Designing a minibinder against a TetR/AcrR family regulator

A phenylalanine juts from one helix of the target, a TetR/AcrR family transcriptional regulator, and both helices of a 64-residue minibinder lie against it. Every structure and binding effect described here is a computational prediction, with no experimental measurement behind it.

Target sequence: MTVKPKKRGRPSKSGSGLSQKMIVDAAKALMQQQGSVPSIRKLAAELGVDAMAIYYYFSNKEELLEAVAISLVEGIYQPAGLAPWQEELTELGWSYLTLLSDYPGLLETLLKMRSNGPAEVFTTRFEQVISDIGLVDETQRHAVNLFADYLHGFAFSMQFTTIEHEEKKAIYDGSISLYLHALSPVAMTGCN

Starting binder: MSRKEELQELRDRILEAIKELGEEVKEKGIDSPDDFQAVAARFAGLTRALRIVAEEMEEEEEEE

The predicted pose of the binder on its target:
């Protein structure tokens, strides 16, 4: 008995009872199910509303995709300050890779965006993790850019590889270990 | 051609290069750690270039 819920999406051209959150959540579910970004029409059909009801909340597909991308990236590891920064950064990176793997249209969507909203979620959490290790602002910018570049490259290769999960994890662990060592206060002291 | 038009063309060329990389790799697959990391590095370089162009486009818009 799995009937798709007919929530407040009864045939209403006004979309009464619809919310921005409901639209974003439905889009996320469709992305995961079909492996690609849904059309506005498919999204409206899933919600039981007219497409115009969705356009009331989002002027175009790009605005919708930005909101979806921010919502998805907000699901990556949230630093709590309860573990060493090396462990937190390792988990932040891996949770981002897992997200990109779970949502096969997301990487391409992020690349084509002109806005920085999803990137700011990642960057803020990165900065939270490394706040106490003493990097000057310029070095911190280099560190986050290098990490993001690495993660995006890794995520791209994951899309096409037959390499087993354990081997991919070993590649990540080896690479992040070198990166974390380079960021450590011992490695950063003494040379200006 | 204006600076904005030049930057837009460069952005489009980088996006096309990314698409071509994906088509090449999708056809060939990645079945070794060395190929995995080589493809990752190629993609990372292209996405870095794309970000630099985006920053230049933002600076042009602010200077107007």
């Amino acid at each position: 008995m799995t009937v798709k819920p007919k929530k407040r999406g009864r045939p209403s051209k006004s979309g009464s009872g619809l919310s921005q959150k409901m639209i974003v959540d439905a889009a996320k579910a469709l992305m995961q199910q079909q492996g690609s970004v849904p059309s506005i029409r498919k999204l409206a059909a899933e919600l039981g509303v007219d497409a115009m009801a969705i356009y009331y909340y989002f002027s175009n597909k790009e605005e919708l995709l930005e909101a979806v991308a921010i919502s998805l990236v907000e699901g990556i590891y949230q630093p709590a300050g309860l573990a060493p920064w090396q462990e937190e950064l390792t988990e932040l990176g891996w949770s981002y890779l897992t997200l990109l793997s779970d949502y096969p249209g997301l990487l391409e969507t992020l690349l084509k965006m002109r806005s920085n909203g999803p990137a700011e979620v990642f960057t803020t959490r990165f900065e939270q993790v490394i706040s106490d290790i003493g990097l000057v602002d310029e070095t911190q910018r280099h560190a986050v850019n290098l990490f993001a570049d690495y993660l995006h490259g890794f995520a791209f290769s994951m899309q096409f590889t037959t390499i087993e999960h354990e081997e991919k994890k070993a590649i990540y662990d080896g690479s992040i270990s070198l990166y974390l060592h380079a960021l450590s206060p011992v490695a950063m002291t003494g040379c200006n | 051609m204006s600076r904005k038009e030049e930057l837009q063309e460069l952005r489009d060329r980088i996006l096309e290069a990314i698409k071509e990389l994906g088509e090449e790799v999708k056809e060939k697959g990645i079945d070794s750690p060395d190929d995995f990391q080589a493809v990752a590095a190629r993609f990372a370089g292209l996405t870095r270039a794309l970000r630099i162009v985006a920053e230049e486009m933002e600076e042009e818009e602010e200077e107007e």

That residue is the target's Phe156, met by the binder's Leu21, Val39 and Phe43. Nearby are a hydrophobic patch around Phe154 and Ile171, a loop containing Thr161, and the acidic Asp149. All changes are in the binder, and each variant is compared with the parent sequence, meaning the best design so far.

1. What does Ile30Phe do in the loop between the binder's helices? It is predicted to diminish binding greatly. Isoleucine rests against the target's Ser157, Phe160 and Thr161. Phenylalanine loses that packing and the backbone hydrogen bonds to Phe160 and Thr161, staying bonded only to Thr162. The ring probably fits poorly where the two backbones meet.

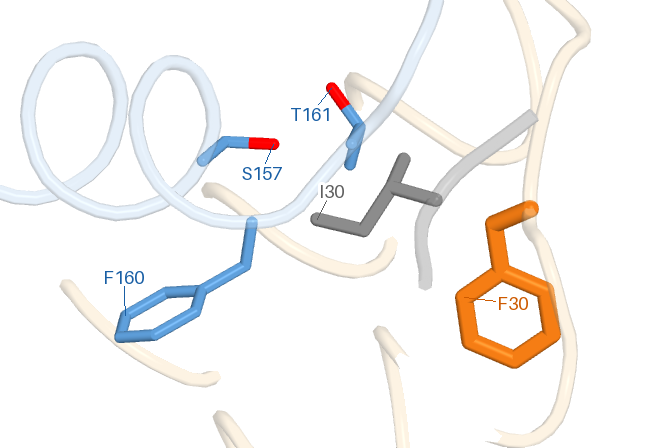
Ile30Phe near the target's Ser157, Phe160 and Thr161, with the old side chain gray, the new one orange and target residues blue. Each close-up shows one of several predicted models, with close polar atoms joined by dashes; some don't hold up in repeat predictions, and the text doesn't count them.

2. How does Met57Glu, late in the second helix, fare? It ranks about level with the parent sequence, which is kept. Neither side chain makes lasting contact with the target, which may explain why the added charge matters little.

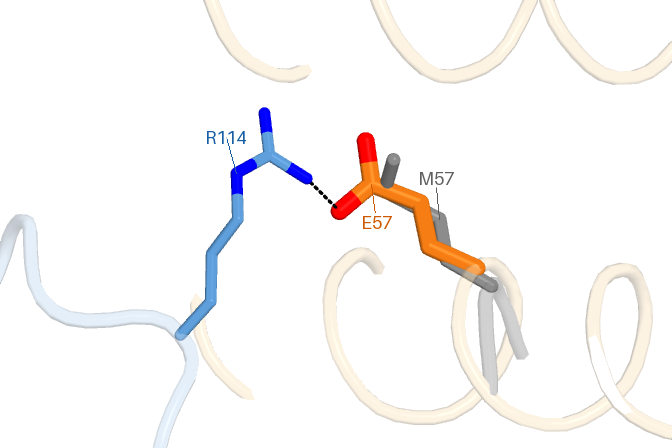
Met57Glu with the target's Arg114.

3. What follows from Leu15Ile + Gln37Phe + Arg51Glu? The variant ranks far lower, and no reliable bound arrangement emerges. In the parent sequence, Leu15 has no stable partner, Gln37 touches the target's Ile171, and Arg51 pairs with its Asp149. Replacing that salt bridge with two negative charges is a plausible cause, but the changes cannot be separated.

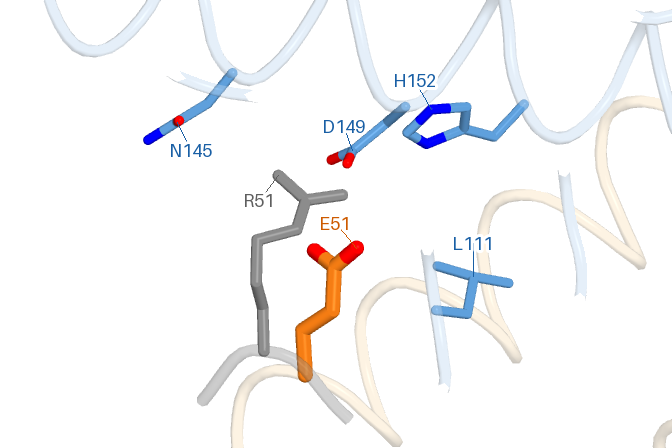
Arg51Glu with the target's Leu111, Asn145, Asp149 and His152.

4. What is the effect of Phe43Pro, midway along the second helix? It is computed to be strongly unfavorable. The ring reaches the target's Leu107, Leu111, His152, Gly153 and Phe156, whereas proline reaches only Phe156. Binder Ala40 also loses its backbone hydrogen bond to the target's Ser157. Proline lacks the amide hydrogen a helix needs, so it likely distorts this central stretch.

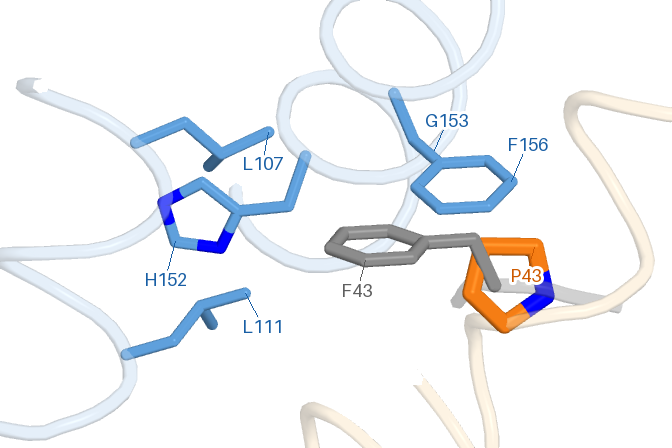
Phe43Pro with the target's Leu107, Leu111, His152, Gly153 and Phe156.

5. How does Arg51Pro compare? It ranks lower. The salt bridge to the target's Asp149 disappears, and nothing replaces it. Both the missing charge and proline's strain on the helix could contribute.

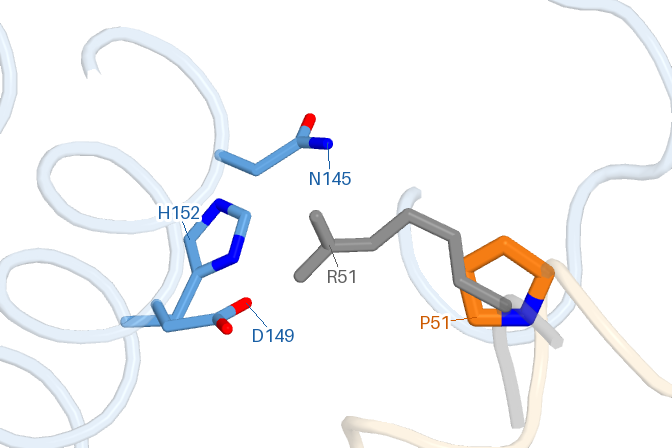
Arg51Pro with the target's Asn145, Asp149 and His152.

6. What happens with Arg48Trp? The change is predicted to diminish binding. Arginine lies along the target's Asn145 and forms a salt bridge with Asp149, which tryptophan only grazes. A bulky ring may sit awkwardly on this polar surface.

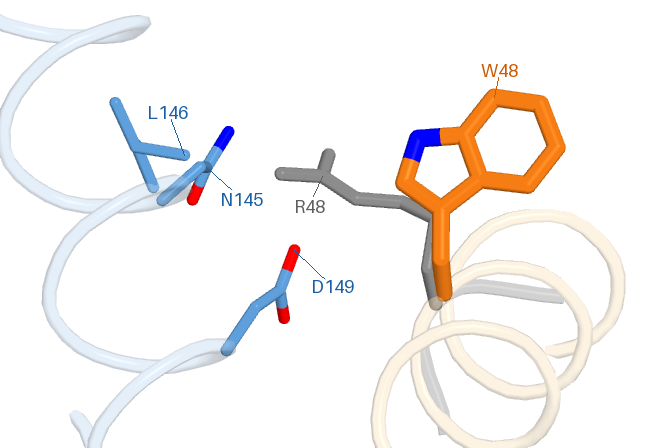
Arg48Trp with the target's Asn145, Leu146 and Asp149.

7. Does Ser32Gln, in the binder's loop, make a difference? It is computed to be unfavorable. Both side chains merely brush the target's Ile163. Binder Pro33 loses contact with the target's Glu167 while Leu15 gains one with Lys112, shifts that do not clearly explain the result.

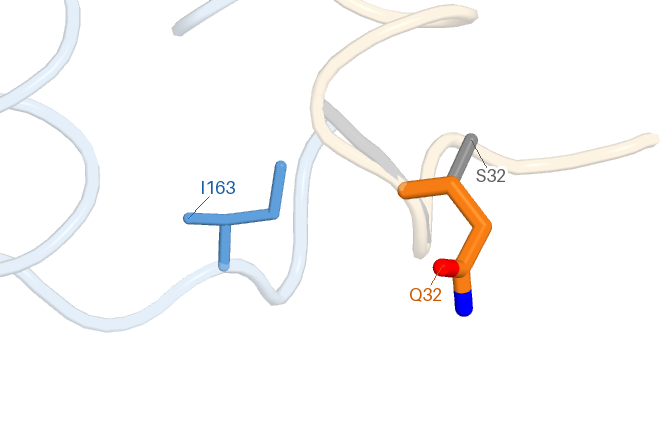
Ser32Gln with the target's Ile163.

8. How does Pro33Gly + Phe36Tyr + Glu58Leu perform? It ranks far lower, with no dependable model of the complex. In the parent sequence, Pro33 touches the target's Glu167, Glu58 is clear of the interface, and Phe36 nestles among the target's Phe154, Ser157, Met158, Thr161, Ile163, Lys168 and Ile171. A hydroxyl could crowd that pocket, and glycine could loosen the start of the helix, but neither is tested alone.

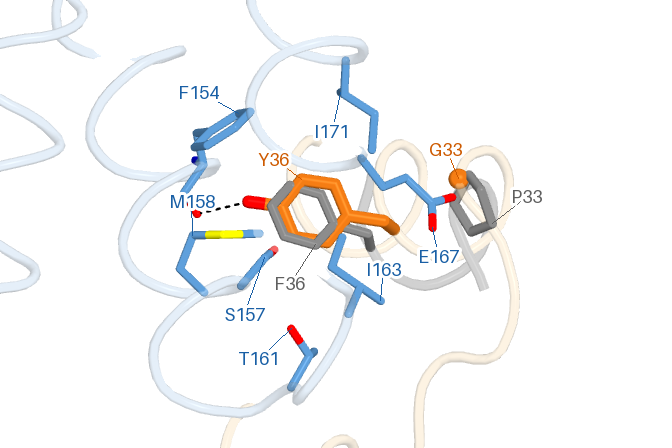
Phe36Tyr and Pro33Gly with the target's Phe154, Met158, Ile163, Glu167 and Ile171.

9. What does Gly22Lys do in the first helix? It is predicted to boost binding, and the variant becomes the parent sequence. Glycine scarcely reaches the target's Phe156 and Phe160. Lysine lays its hydrocarbon stem against both rings and forms a salt bridge with the target's Glu108, apparently suiting a greasy surface with an acidic edge.

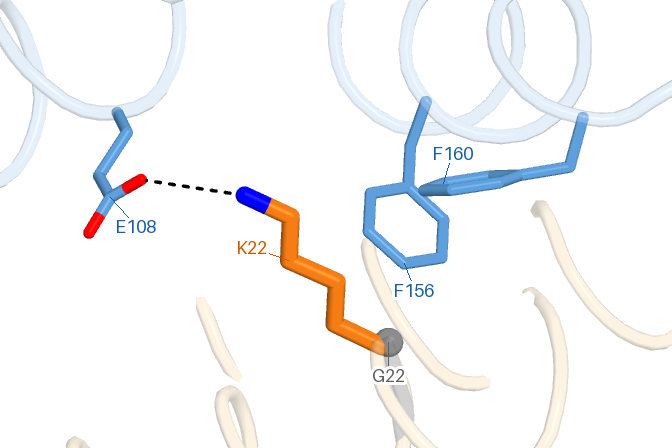
Gly22Lys with the target's Glu108, Phe156 and Phe160.

10. What comes of Arg48Ala? The effect is computed to be roughly neutral, and the change is not kept. This position's salt bridge to the target's Asp149 goes, while binder Arg51 gains contact with the target's Asn145. The bridge therefore seems dispensable, and tryptophan's earlier cost more likely came from its bulk.

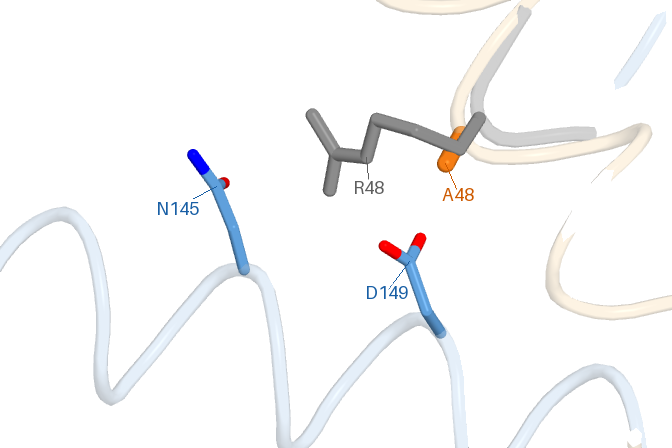
Arg48Ala with the target's Asn145 and Asp149.

11. Where does Leu15Ala + Ser32Lys + Ala44Ile stand? It ranks far lower. Position 15 lets go of the target's Lys112, and position 32 still only skims its Ile163. Ile44 adds the target's Gly153 to its Asp149 contact, while binder Phe43 loses Gly153 and Thr47 loses Leu111. Isoleucine may wedge the helices apart, though any of the changes could be responsible.

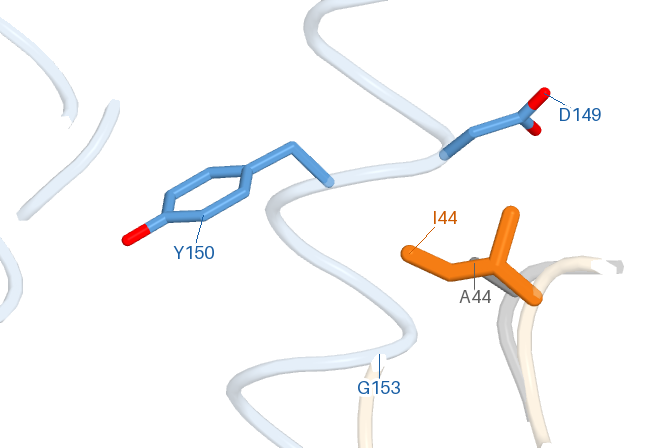
Ala44Ile with the target's Asp149, Tyr150 and Gly153.

12. What about Phe43Met? Predicted binding is essentially unchanged, so the parent sequence stays. Methionine keeps the target's Gly153 and Phe156 but gives up Leu107, Leu111 and His152, and binder Arg11 gains a hydrogen bond to the target's Lys112 backbone. The ring appears optional, suggesting that proline's harm came largely through the backbone.

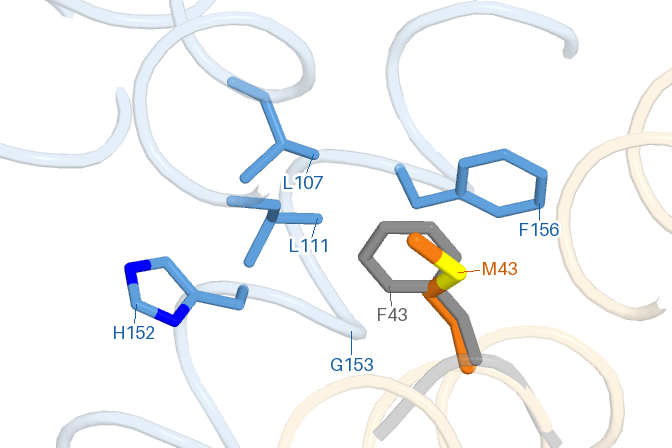
Phe43Met with the target's Leu107, Leu111, His152, Gly153 and Phe156.

13. What does Gln37Glu + Ala40Leu + Phe43Met bring? The combination is computed to be favorable, and all three changes carry forward. Glu37 still touches the target's Ile171, and Met43 behaves as before. Leu40 extends beyond the target's Gly153 to Tyr150 and Phe154, keeping the backbone bond to Ser157. Filling this aromatic hollow is an attractive explanation, since Phe43Met alone is neutral, but leucine's share is not isolated.

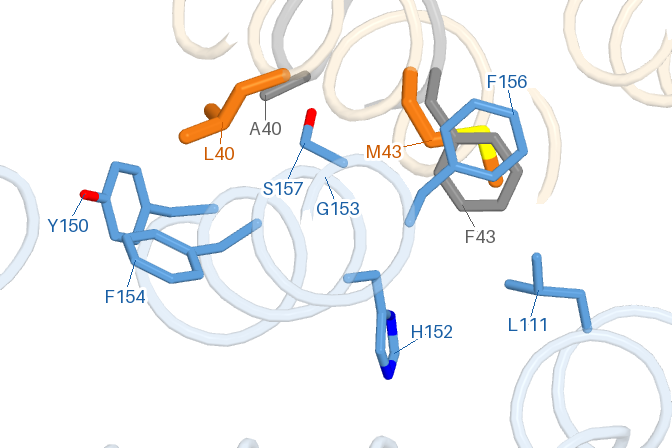
Phe43Met and Ala40Leu with the target's Tyr150, Gly153, Phe154, Phe156 and Ser157.

14. How does Leu15Phe + Leu40Gln + Thr47Tyr turn out? It is predicted to diminish binding sharply. Phe15 settles against the target's Lys112, and Tyr47 exchanges the target's Asp149 for Leu111 while keeping His152. Gln40 retains leucine's partners and adds a hydrogen bond to the target's Tyr150 backbone. Burying a polar amide or crowding in larger rings could be costly, but the contacts identify no single cause.

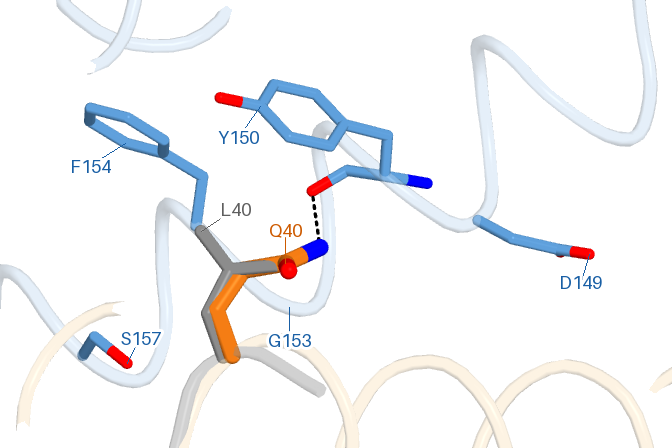
Leu40Gln with the target's Asp149, Tyr150, Gly153, Phe154 and Ser157.

15. What results from Arg11Ser, early in the first helix? The variant ranks lower. Arginine hydrogen-bonds to the target's Lys112 backbone, which serine does not reach. That bond seems to outweigh any repulsion from the target's nearby Arg114.

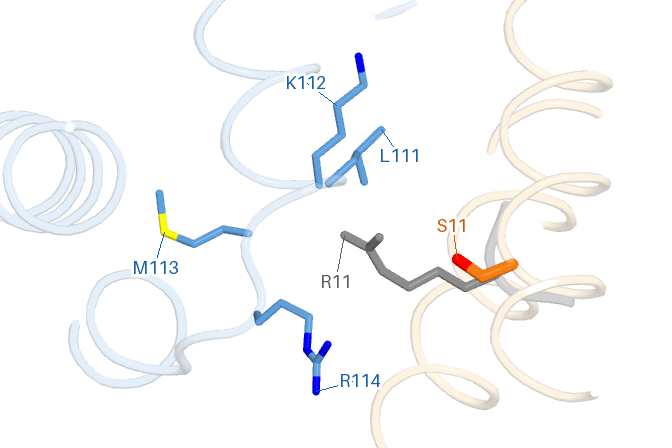
Arg11Ser with the target's Leu111, Lys112, Met113 and Arg114.

16. What does Phe36Ile do? It is computed to be highly unfavorable, and the binder can no longer be placed with confidence. Isoleucine is also hydrophobic, but its shorter, branched shape probably cannot fill the pocket between the target's Phe154, Met158, Ile163 and Ile171. This single change marks Phe36 as a likely anchor.

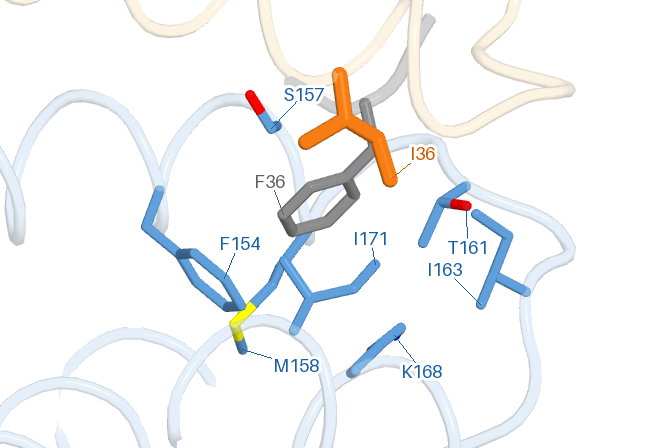
Phe36Ile with the target's Phe154, Met158, Thr161, Ile163 and Ile171.

17. How does Thr47Ile fare? It is predicted to diminish binding. Like tyrosine earlier, isoleucine keeps the target's His152 and trades Asp149 for Leu111. Binder Arg11 also loses its bond to the target's Lys112. A small polar side chain may fit better beside the aspartate.

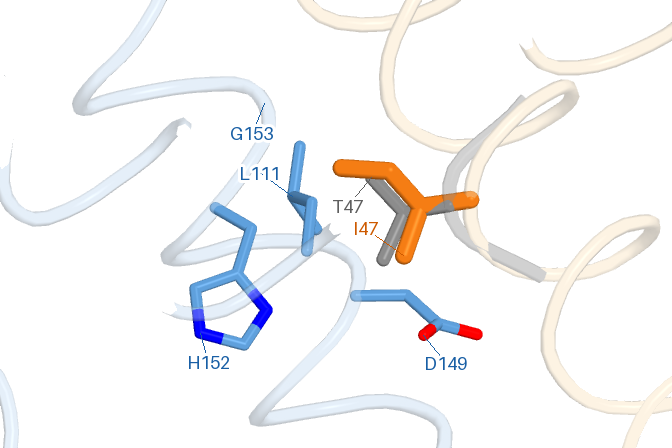
Thr47Ile with the target's Leu111, Asp149, His152 and Gly153.

18. What is the effect of Ala49Arg in the second helix? It ranks higher and is kept. Neither residue has a persistent partner on the target, and binder Ala44 loses its contact with the target's Asp149, so the contacts do not explain the gain.

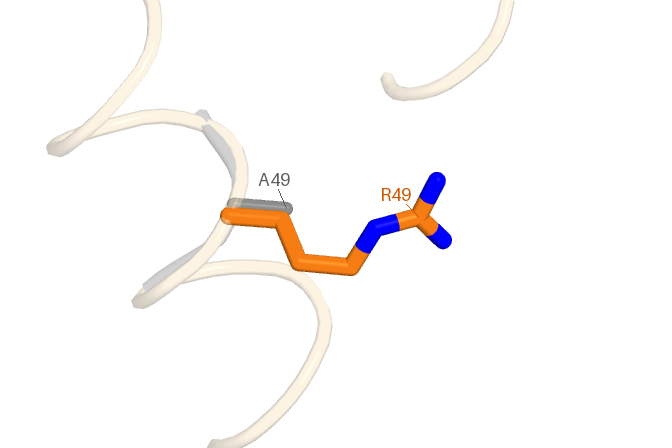
Ala49Arg, with no target residue close enough to be drawn.

The best design overall carries Gly22Lys + Gln37Glu + Ala40Leu + Phe43Met + Ala49Arg. It ranks far higher than the starting binder, and its interface is predicted with confidence.

Final binder: MSRKEELQELRDRILEAIKELKEEVKEKGIDSPDDFEAVLARMAGLTRRLRIVAEEMEEEEEEE

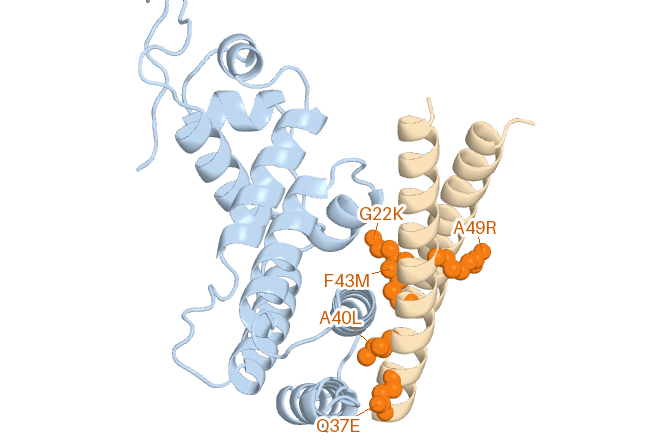
The final complex, with the target pale blue, the binder pale orange and side chains that differ from the start as orange spheres.

The predictions favor a binder with a closely fitted hydrophobic center: phenylalanine at 36 in the pocket by the target's Phe154, isoleucine at 30 against its Thr161 loop, and phenylalanine or methionine at 43 against its Phe156. Leucine at 40 is also favored, though only as part of a combination. Around this center they favor long basic side chains, with Lys22 crossing the target's Phe156 and Phe160 to Glu108, Arg11 reaching its Lys112 backbone, and Arg51 pairing with its Asp149. Threonine is preferred at 47, serine at 32 and, for unclear reasons, arginine at 49, while 48 tolerates alanine.

The predictions argue against proline within the second helix, large rings at 30 or 48, isoleucine at 36 or 47, and shortening Arg11 to serine. Glutamate at 51, tyrosine at 36 or 47, glutamine at 40 and isoleucine at 44 also deserve caution, although each ranks lower only in company with other changes.